A strand leucine on the target, a bacterial GNAT family N-acetyltransferase, was the meeting point for the heavy-chain loops of the starting antibody Fv. Around it lay other aliphatic side chains, accessible backbone groups and an acidic loop residue.

Target sequence: MIRIIPPVTHIETIAEAPAIRELHRLRQQYGPGRWRKKKGIALVETEDGANQLAEIHWYEAHGIGKVKMKVKRWL

Starting antibody: VH: QVQLVQSGAEVKKPGASVKVSCKASGYDFTDYLLNWVRQATGQGLEWMGWMILKRGIAGYAQKFQGRVTMTRNTSISTAYMELSSLRSEDTAVYYCARPGQERRGKYYFALAVWGQGTTVTVSS VL: QSVLTQPPSVSAAPGQKVTISCSGSSSNIASFNVYWYQQLPGTAPKLLIYSSNRPSSGIPDRFSGSKSGTSATLGITGLQTGDEADYYCGTTEVSETVQWVFGGGTKLTVL

Folding the sequences together gives this model.
Amino acid sequence: MIRIIPPVTHIETIAEAPAIRELHRLRQQYGPGRWRKKKGIALVETEDGANQLAEIHWYEAHGIGKVKMKVKRWL
Amino acid sequence: QVQLVQSGAEVKKPGASVKVSCKASGYDFTDYLLNWVRQATGQGLEWMGWMILKRGIAGYAQKFQGRVTMTRNTSISTAYMELSSLRSEDTAVYYCARPGQERRGKYYFALAVWGQGTTVTVSS
Amino acid sequence: QSVLTQPPSVSAAPGQKVTISCSGSSSNIASFNVYWYQQLPGTAPKLLIYSSNRPSSGIPDRFSGSKSGTSATLGITGLQTGDEADYYCGTTEVSETVQWVFGGGTKLTVL
């Protein structure tokens, strides 16, 4: 299991509602809100206990927080 | 063979800038972070920052924020570190270093490959 | 200023064992892997131990590492005169940013 270690830096918004492809599922699963897809850089601890920087993607909305954080690519 | 080769020693006066180069060979230059670490005489190792070579994005240690600039030229597999507003306390050996390869597609964060070091002397 | 505390020096005779300690905190050693470096005079640091207890490629098994709580230890057995060097611990620290942090170094003298 990998672990994304806060903080996330170099944060950018890469999509906003309604441009988010998964918008319906986000609202169904987590609630209504102004959803944004974001990316940033974070340290990730891998299954082997190694650490590596990665580009992380997630969705967030005010009042809900960050959800579906995942490693998009290793850096 | 994996290698990092740095530019030669520099002597500078206070207030000047220095730019150290680090040329990589024997591996895919942009597959790894490149880090800069310095060491003053009789002192410990001090991390200065990293560069994500694929993206040209640098992250700097807070102590050096505003004085350090890290750049690269991927066509010649070379990274650069420039330190401005030099003081005598910046007299040190400056190293570039990259993480070790754990296996294809992964590396560990420990700095396994080091350049030979570049001595920068700041004196009036 | 080093974040991690190491003894400034240790010594032992050839063939003996020595340990070098490294003290940190919950924001570094307790949370992240510890690395150990050997620095021979006039040379760049050489990675000895990664992932707290794994020797780097080509490092003899007489070099070992461990950690417990906020402390880490480098062990060297079968001391040789060629082991005379400075030894540094290092780890990741995550607070407001992700950083590398290092100990102040330990000078090993082989008598």

Numbering runs sequentially along each chain. Every structure and binding effect described here was computed, not measured.

At the outset, that leucine, target L53, lay against heavy-chain L33, W50 and F109. In CDR-H3, Y107 and F109 made hydrogen bonds to the target, and R103 formed a salt bridge with target D48. Light-chain F32, V94 and V98 covered a patch formed by target I5 and L43. Each candidate was made from the best design so far, the parent sequence, and compared with it.

Predicted affinity following heavy-chain L33→V with light-chain N33→Q and E96→L was roughly maintained, and the swaps were not kept. The shorter valine in CDR-H1 no longer reached target L53, and the glutamine in CDR-L1 gave up the hydrogen bond to the backbone of target G49. Contacts shifted elsewhere, including a new salt bridge from heavy-chain K106 to target D48, which may have offset the losses.

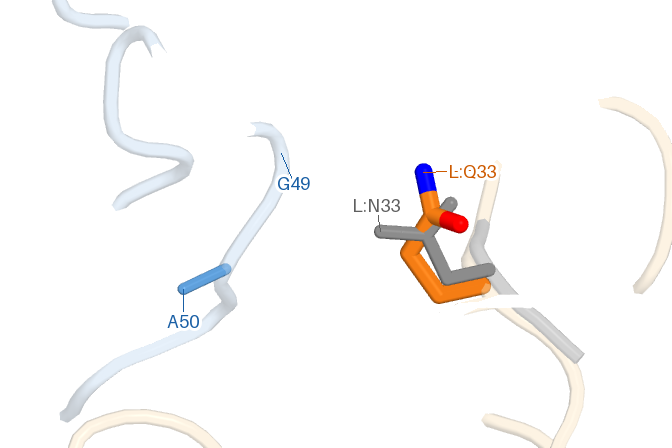
Light-chain N33→Q, with the old side chain in gray, the new one in orange, and target G49 and A50 in blue. These views use one predicted model apiece and draw its polar contacts as dashes; the discussion ignores those that don't recur across predictions.

Heavy-chain G105→A with light-chain N33→D pushed computed binding downward. The candidate could not be placed reliably on the target, so any explanation rests on the former contacts. The CDR-H3 glycine had only grazed target Q52 and W74 but may have allowed a necessary bend, while the aspartate would have brought negative charge toward target G49 and neighbouring D48.

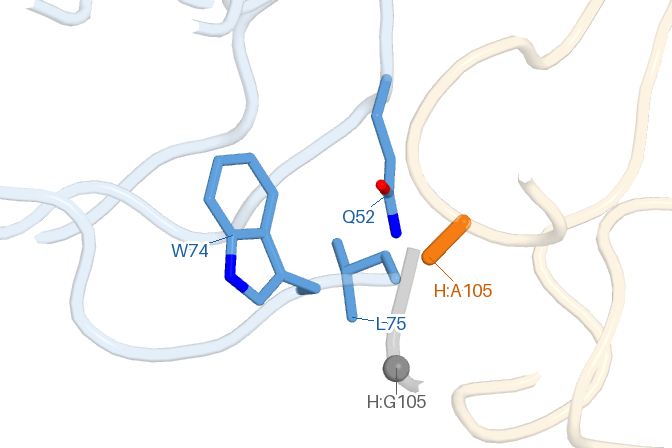
Heavy-chain G105→A, laid onto the earlier pose beside target Q52, W74 and L75.

When heavy-chain F109→Y and light-chain N33→G were applied, modelled binding weakened, and no dependable complex emerged. The phenylalanine had rested against target L43, N51 and L53, a largely nonpolar setting where an added hydroxyl might be unwelcome. The glycine, meanwhile, removed the side chain that had bonded to target G49. Either change could have been responsible.

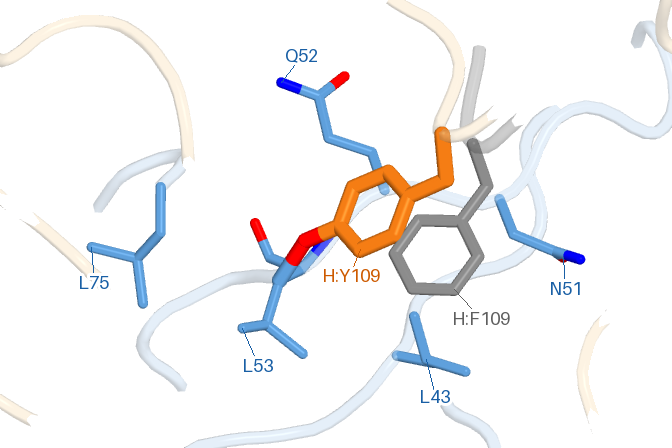
Heavy-chain F109→Y among target L43, N51, Q52, L53 and L75.

With heavy-chain Y107→F alone, recognition of the target was predicted to deteriorate. The tyrosine had leaned on target Q52 and L75 and hydrogen-bonded to the L75 backbone. Phenylalanine kept the ring, yet the binding geometry became uncertain, suggesting that the hydroxyl helped fix CDR-H3 in place.

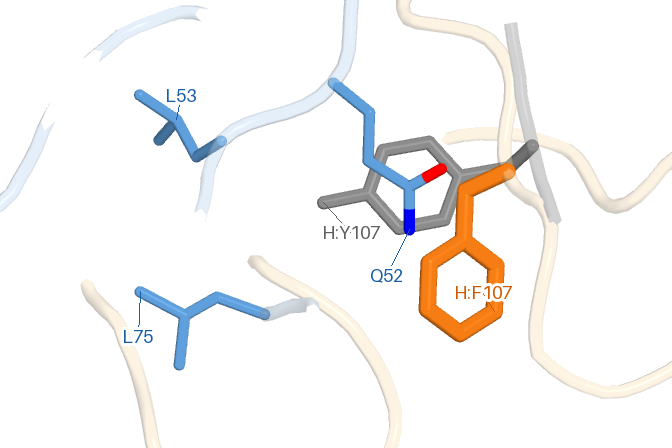
Heavy-chain Y107→F beside target Q52, L53 and L75.

According to the prediction, the light-chain V94→T candidate bound much as the parent sequence did, and it was set aside. The CDR-L3 valine had packed against target I5, whereas the similarly shaped but more polar threonine only brushed I5, P6 and P7. Gains and losses among heavy-chain contacts accompanied the swap.

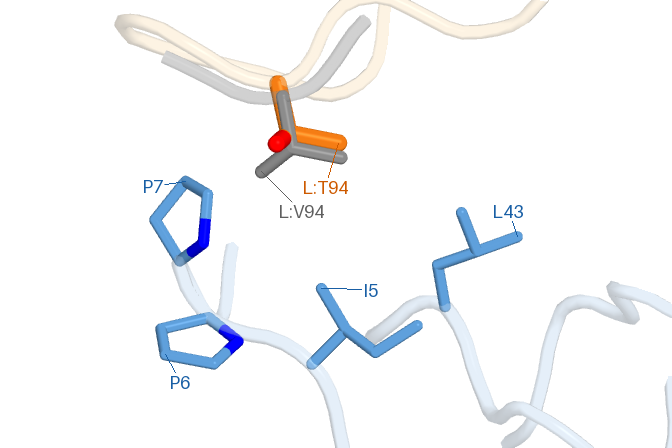
Light-chain V94→T near target I5, P6, P7 and L43.

Expected affinity following heavy-chain W50→L and Y107→W decreased, and the antibody's placement was unresolved. Leucine offered target L53 less surface than the CDR-H2 tryptophan had. Tryptophan at heavy-chain position 107 added bulk and lacked the tyrosine hydroxyl, so both swaps were plausible liabilities.

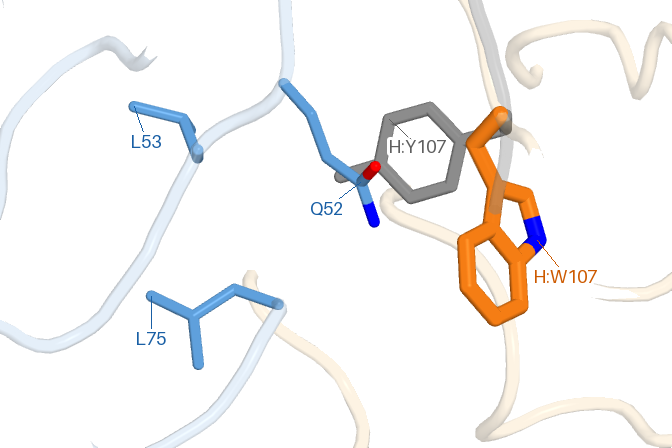
Heavy-chain Y107→W beside target Q52, L53 and L75.

Heavy-chain R55→I with light-chain V98→P pushed predicted binding sharply upward, and this candidate became the parent sequence. The CDR-H2 arginine had formed a salt bridge with target E55, but it also sat close to the positive charges of target K39 and R73. Isoleucine instead nestled against target L75, probably trading a conflicted electrostatic arrangement for simple hydrophobic contact. The proline preserved valine's contact with target L43 and may have stiffened CDR-L3. The share owed to each swap was not separated.

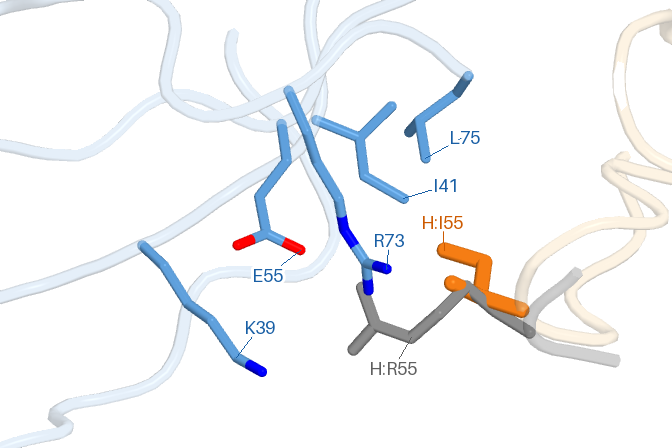
Heavy-chain R55→I among target K39, I41, E55, R73 and L75.

When heavy-chain L33→K was applied with light-chain F32→V and E96→D, computed binding weakened greatly, leaving no trustworthy structure. The leucine had touched target L53 and the phenylalanine target L43. Putting a charge at one hydrophobic contact while shrinking the other probably mattered more than shortening the peripheral glutamate.

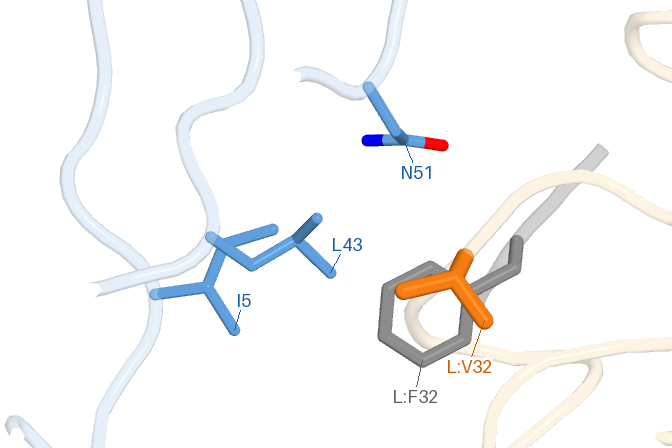
Light-chain F32→V near target I5, L43 and N51.

With heavy-chain Y108→S and light-chain N33→H, predicted recognition deteriorated severely, and the complex was poorly defined. The tyrosine had only skimmed target A50 and N51, though its ring may have supported CDR-H3 internally. The bulkier histidine may also have failed to reproduce asparagine's bond to the target G49 backbone.

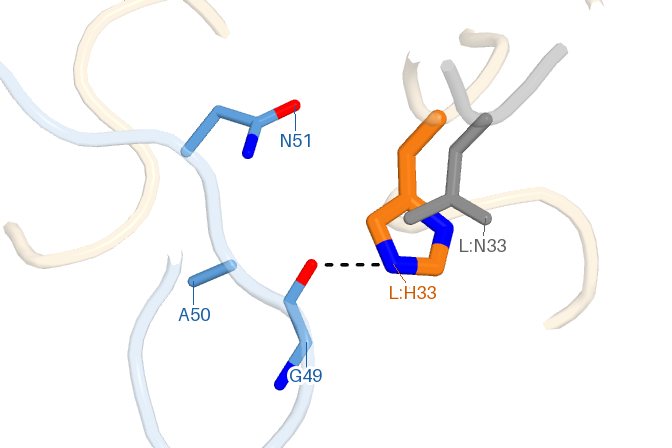
Light-chain N33→H beside target G49, A50 and N51.

The light-chain E96→L candidate was predicted to bind about as well as the parent sequence, which stayed in place. Glutamate and leucine alike made only glancing contact with target P7 and T9. This CDR-L3 position apparently lay too near the rim for its chemistry to matter much.

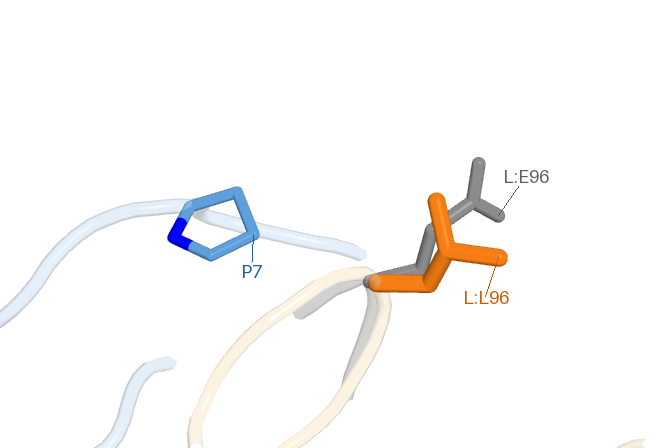
Light-chain E96→L near target P7.

Modelled affinity following heavy-chain R103→D and Y107→F decreased steeply, with no settled orientation on the target. Aspartate put a like charge where arginine had paired with target D48. Phenylalanine removed the hydroxyl from a residue that, in this parent sequence, bonded to the backbone of both target L53 and L75.

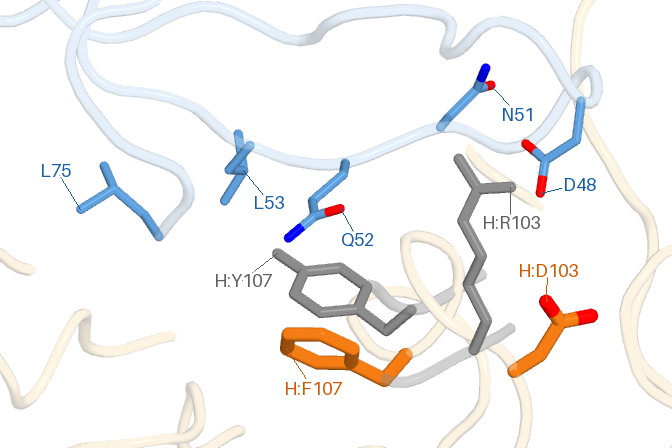
Heavy-chain Y107→F and R103→D with target D48, N51, Q52, L53 and L75.

Heavy-chain Y107→S drove computed binding far downward and left the interface undetermined. Serine retained a hydroxyl, but presumably on too short a side chain to reach the same target backbone groups. It also had no ring to lay against target Q52 and L75.

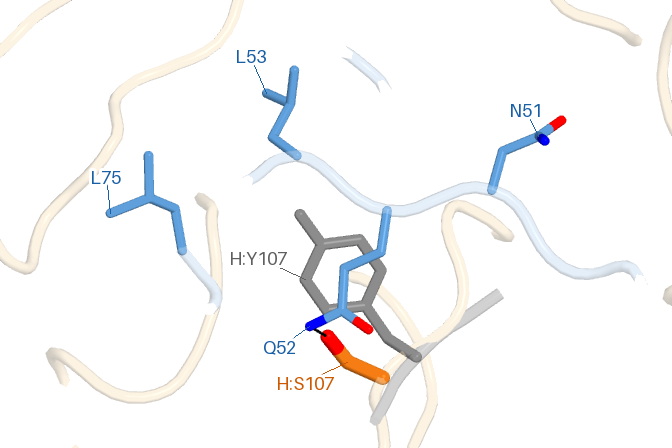
Heavy-chain Y107→S beside target N51, Q52, L53 and L75.

When heavy-chain R103→G was applied alone, the predicted hold on the target weakened greatly, and no reliable arrangement was found. Loss of the salt bridge to target D48 was the simplest explanation, although glycine could also have loosened CDR-H3.

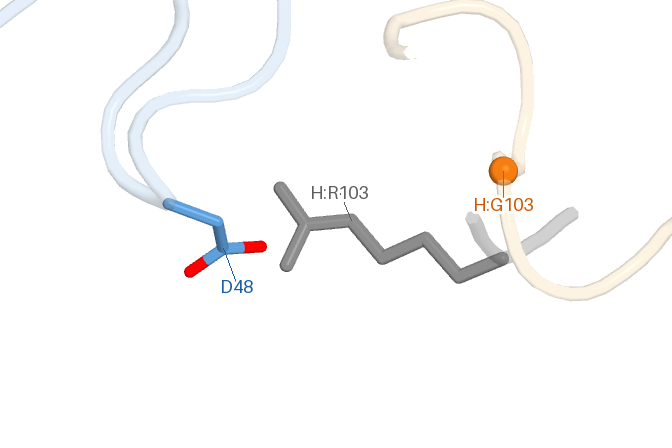
Heavy-chain R103→G, laid onto the earlier pose beside target D48.

With heavy-chain G105→A, K106→F and Y108→W, modelled recognition deteriorated drastically. The lysine had lain against target W74, while the other two residues met the target only lightly. The new contacts could not be established, but adding bulk on both sides of heavy-chain Y107 may have distorted the loop that presented it.

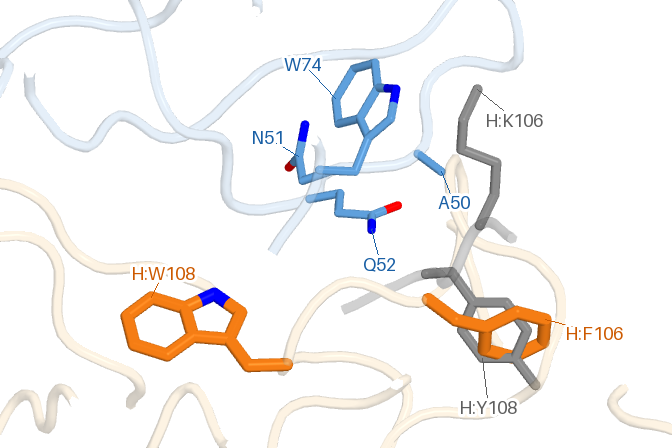
Heavy-chain Y108→W and K106→F, laid onto the earlier pose with target A50, N51, Q52 and W74.

According to the prediction, the light-chain T97→L candidate bound better than the parent sequence, and the swap was carried forward. Neither threonine nor leucine made lasting contact with the target, so the contacts did not explain the gain. An effect on the shape of CDR-L3 was one possibility.

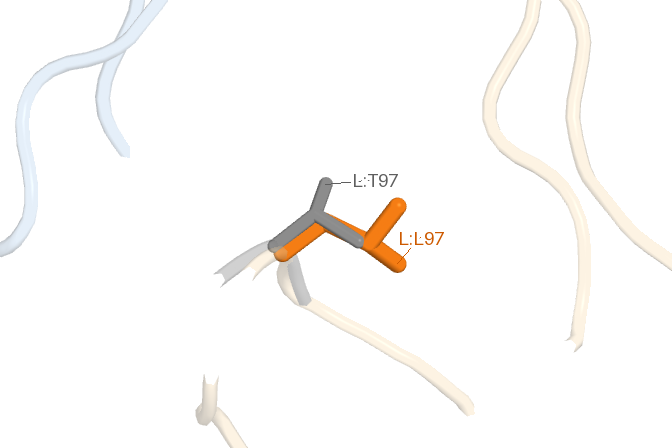
Light-chain T97→L, with no target residue close enough to be drawn.

Predicted affinity following heavy-chain L33→P with light-chain P55→R and V94→T increased, and all three swaps entered the parent sequence. The new proline still touched target L53, and the CDR-L2 arginine had no stable target partner. The threonine hydrogen-bonded to the backbone of target P6, which valine's side chain could not do. Packing was also gained between heavy-chain W50 and target H10, heavy-chain F109 and target L53, and light-chain F32 and target L43. Because V94→T alone had been neutral in an earlier background, its hydrogen bond could not be given sole credit.

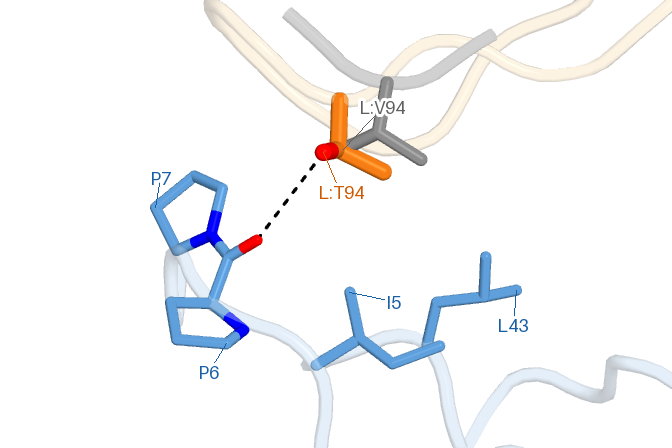
Light-chain V94→T beside target I5, P6, P7 and L43.

Heavy-chain D31→S with Y107→F, also in the heavy chain, pushed expected binding downward. The CDR-H1 serine, like the aspartate, scarcely met target L75. The phenylalanine stayed against target Q52 but lost the tyrosine's hydrogen bonds and its packing with target L75, and the salt bridge between heavy-chain R103 and target D48 disappeared. This again suggested that the tyrosine helped position the wider loop.

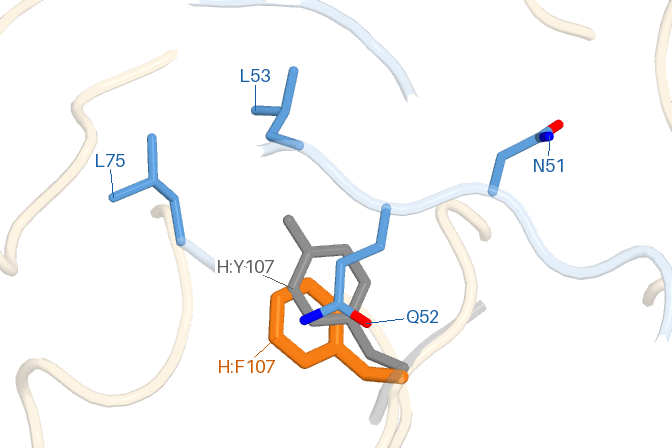
Heavy-chain Y107→F beside target N51, Q52, L53 and L75.

When heavy-chain Y107→F was applied with light-chain T92→R and L97→I, computed binding weakened greatly. The antibody took a different orientation, with the phenylalanine now against target L43 and N51. The CDR-L3 arginine touched target I5 but approached the like charge of target R3, and the isoleucine lost a faint contact with target T9. Removing an anchor while adding a long, charged side chain may have displaced the interface.

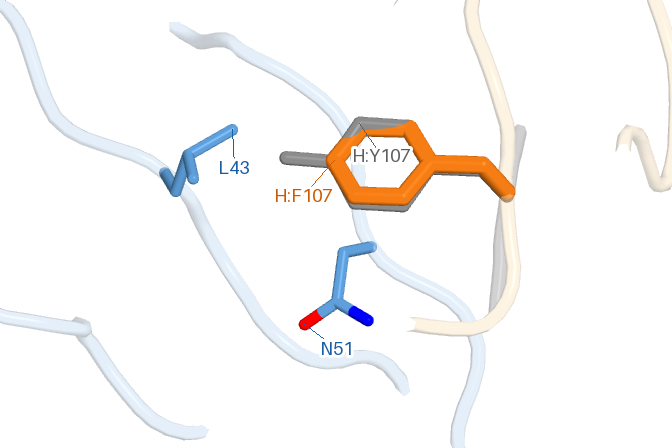
Heavy-chain Y107→F near target L43 and N51, with the old binder laid onto the new pose.

The best design overall carried heavy-chain L33→P and R55→I with light-chain P55→R, V94→T, T97→L and V98→P. It was predicted to bind far better than the starting antibody, and its interface was modelled with confidence.

Final antibody: VH: QVQLVQSGAEVKKPGASVKVSCKASGYDFTDYPLNWVRQATGQGLEWMGWMILKIGIAGYAQKFQGRVTMTRNTSISTAYMELSSLRSEDTAVYYCARPGQERRGKYYFALAVWGQGTTVTVSS VL: QSVLTQPPSVSAAPGQKVTISCSGSSSNIASFNVYWYQQLPGTAPKLLIYSSNRRSSGIPDRFSGSKSGTSATLGITGLQTGDEADYYCGTTETSELPQWVFGGGTKLTVL

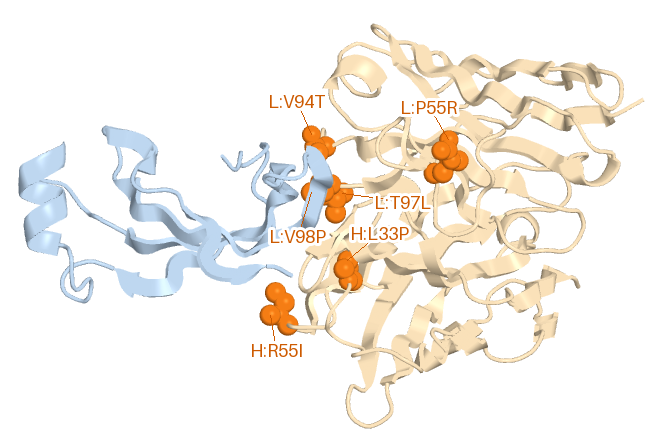
The whole final complex, with the target in pale blue, the binder in pale orange, and side chains that differ from the start as orange spheres.

The predictions favored a binder that fastened CDR-H3 to this target through precise polar contacts. Heavy-chain position 107 called for tyrosine, whose ring met target Q52 and L75 and whose hydroxyl could reach the target backbone. Heavy-chain position 103 called for arginine opposite target D48. The best design also kept heavy-chain F109 over target L43, N51 and L53, and light-chain N33 bonded to target G49, although these were changed only alongside other swaps.

Around those anchors, the predictions favored nonpolar side chains: heavy-chain P33 and W50 at target L53, heavy-chain I55 at target L75, and light-chain F32 and P98 at target L43. In the light chain, threonine suited position 94, leucine was preferred at 97, and position 96 accepted either glutamate or leucine. The changes to avoid were replacing heavy-chain Y107 or R103 and, on the less certain evidence of combined swaps, remodelling the neighbouring CDR-H3 residues, putting charge against the hydrophobic patch, or placing arginine near the target's own basic side chains.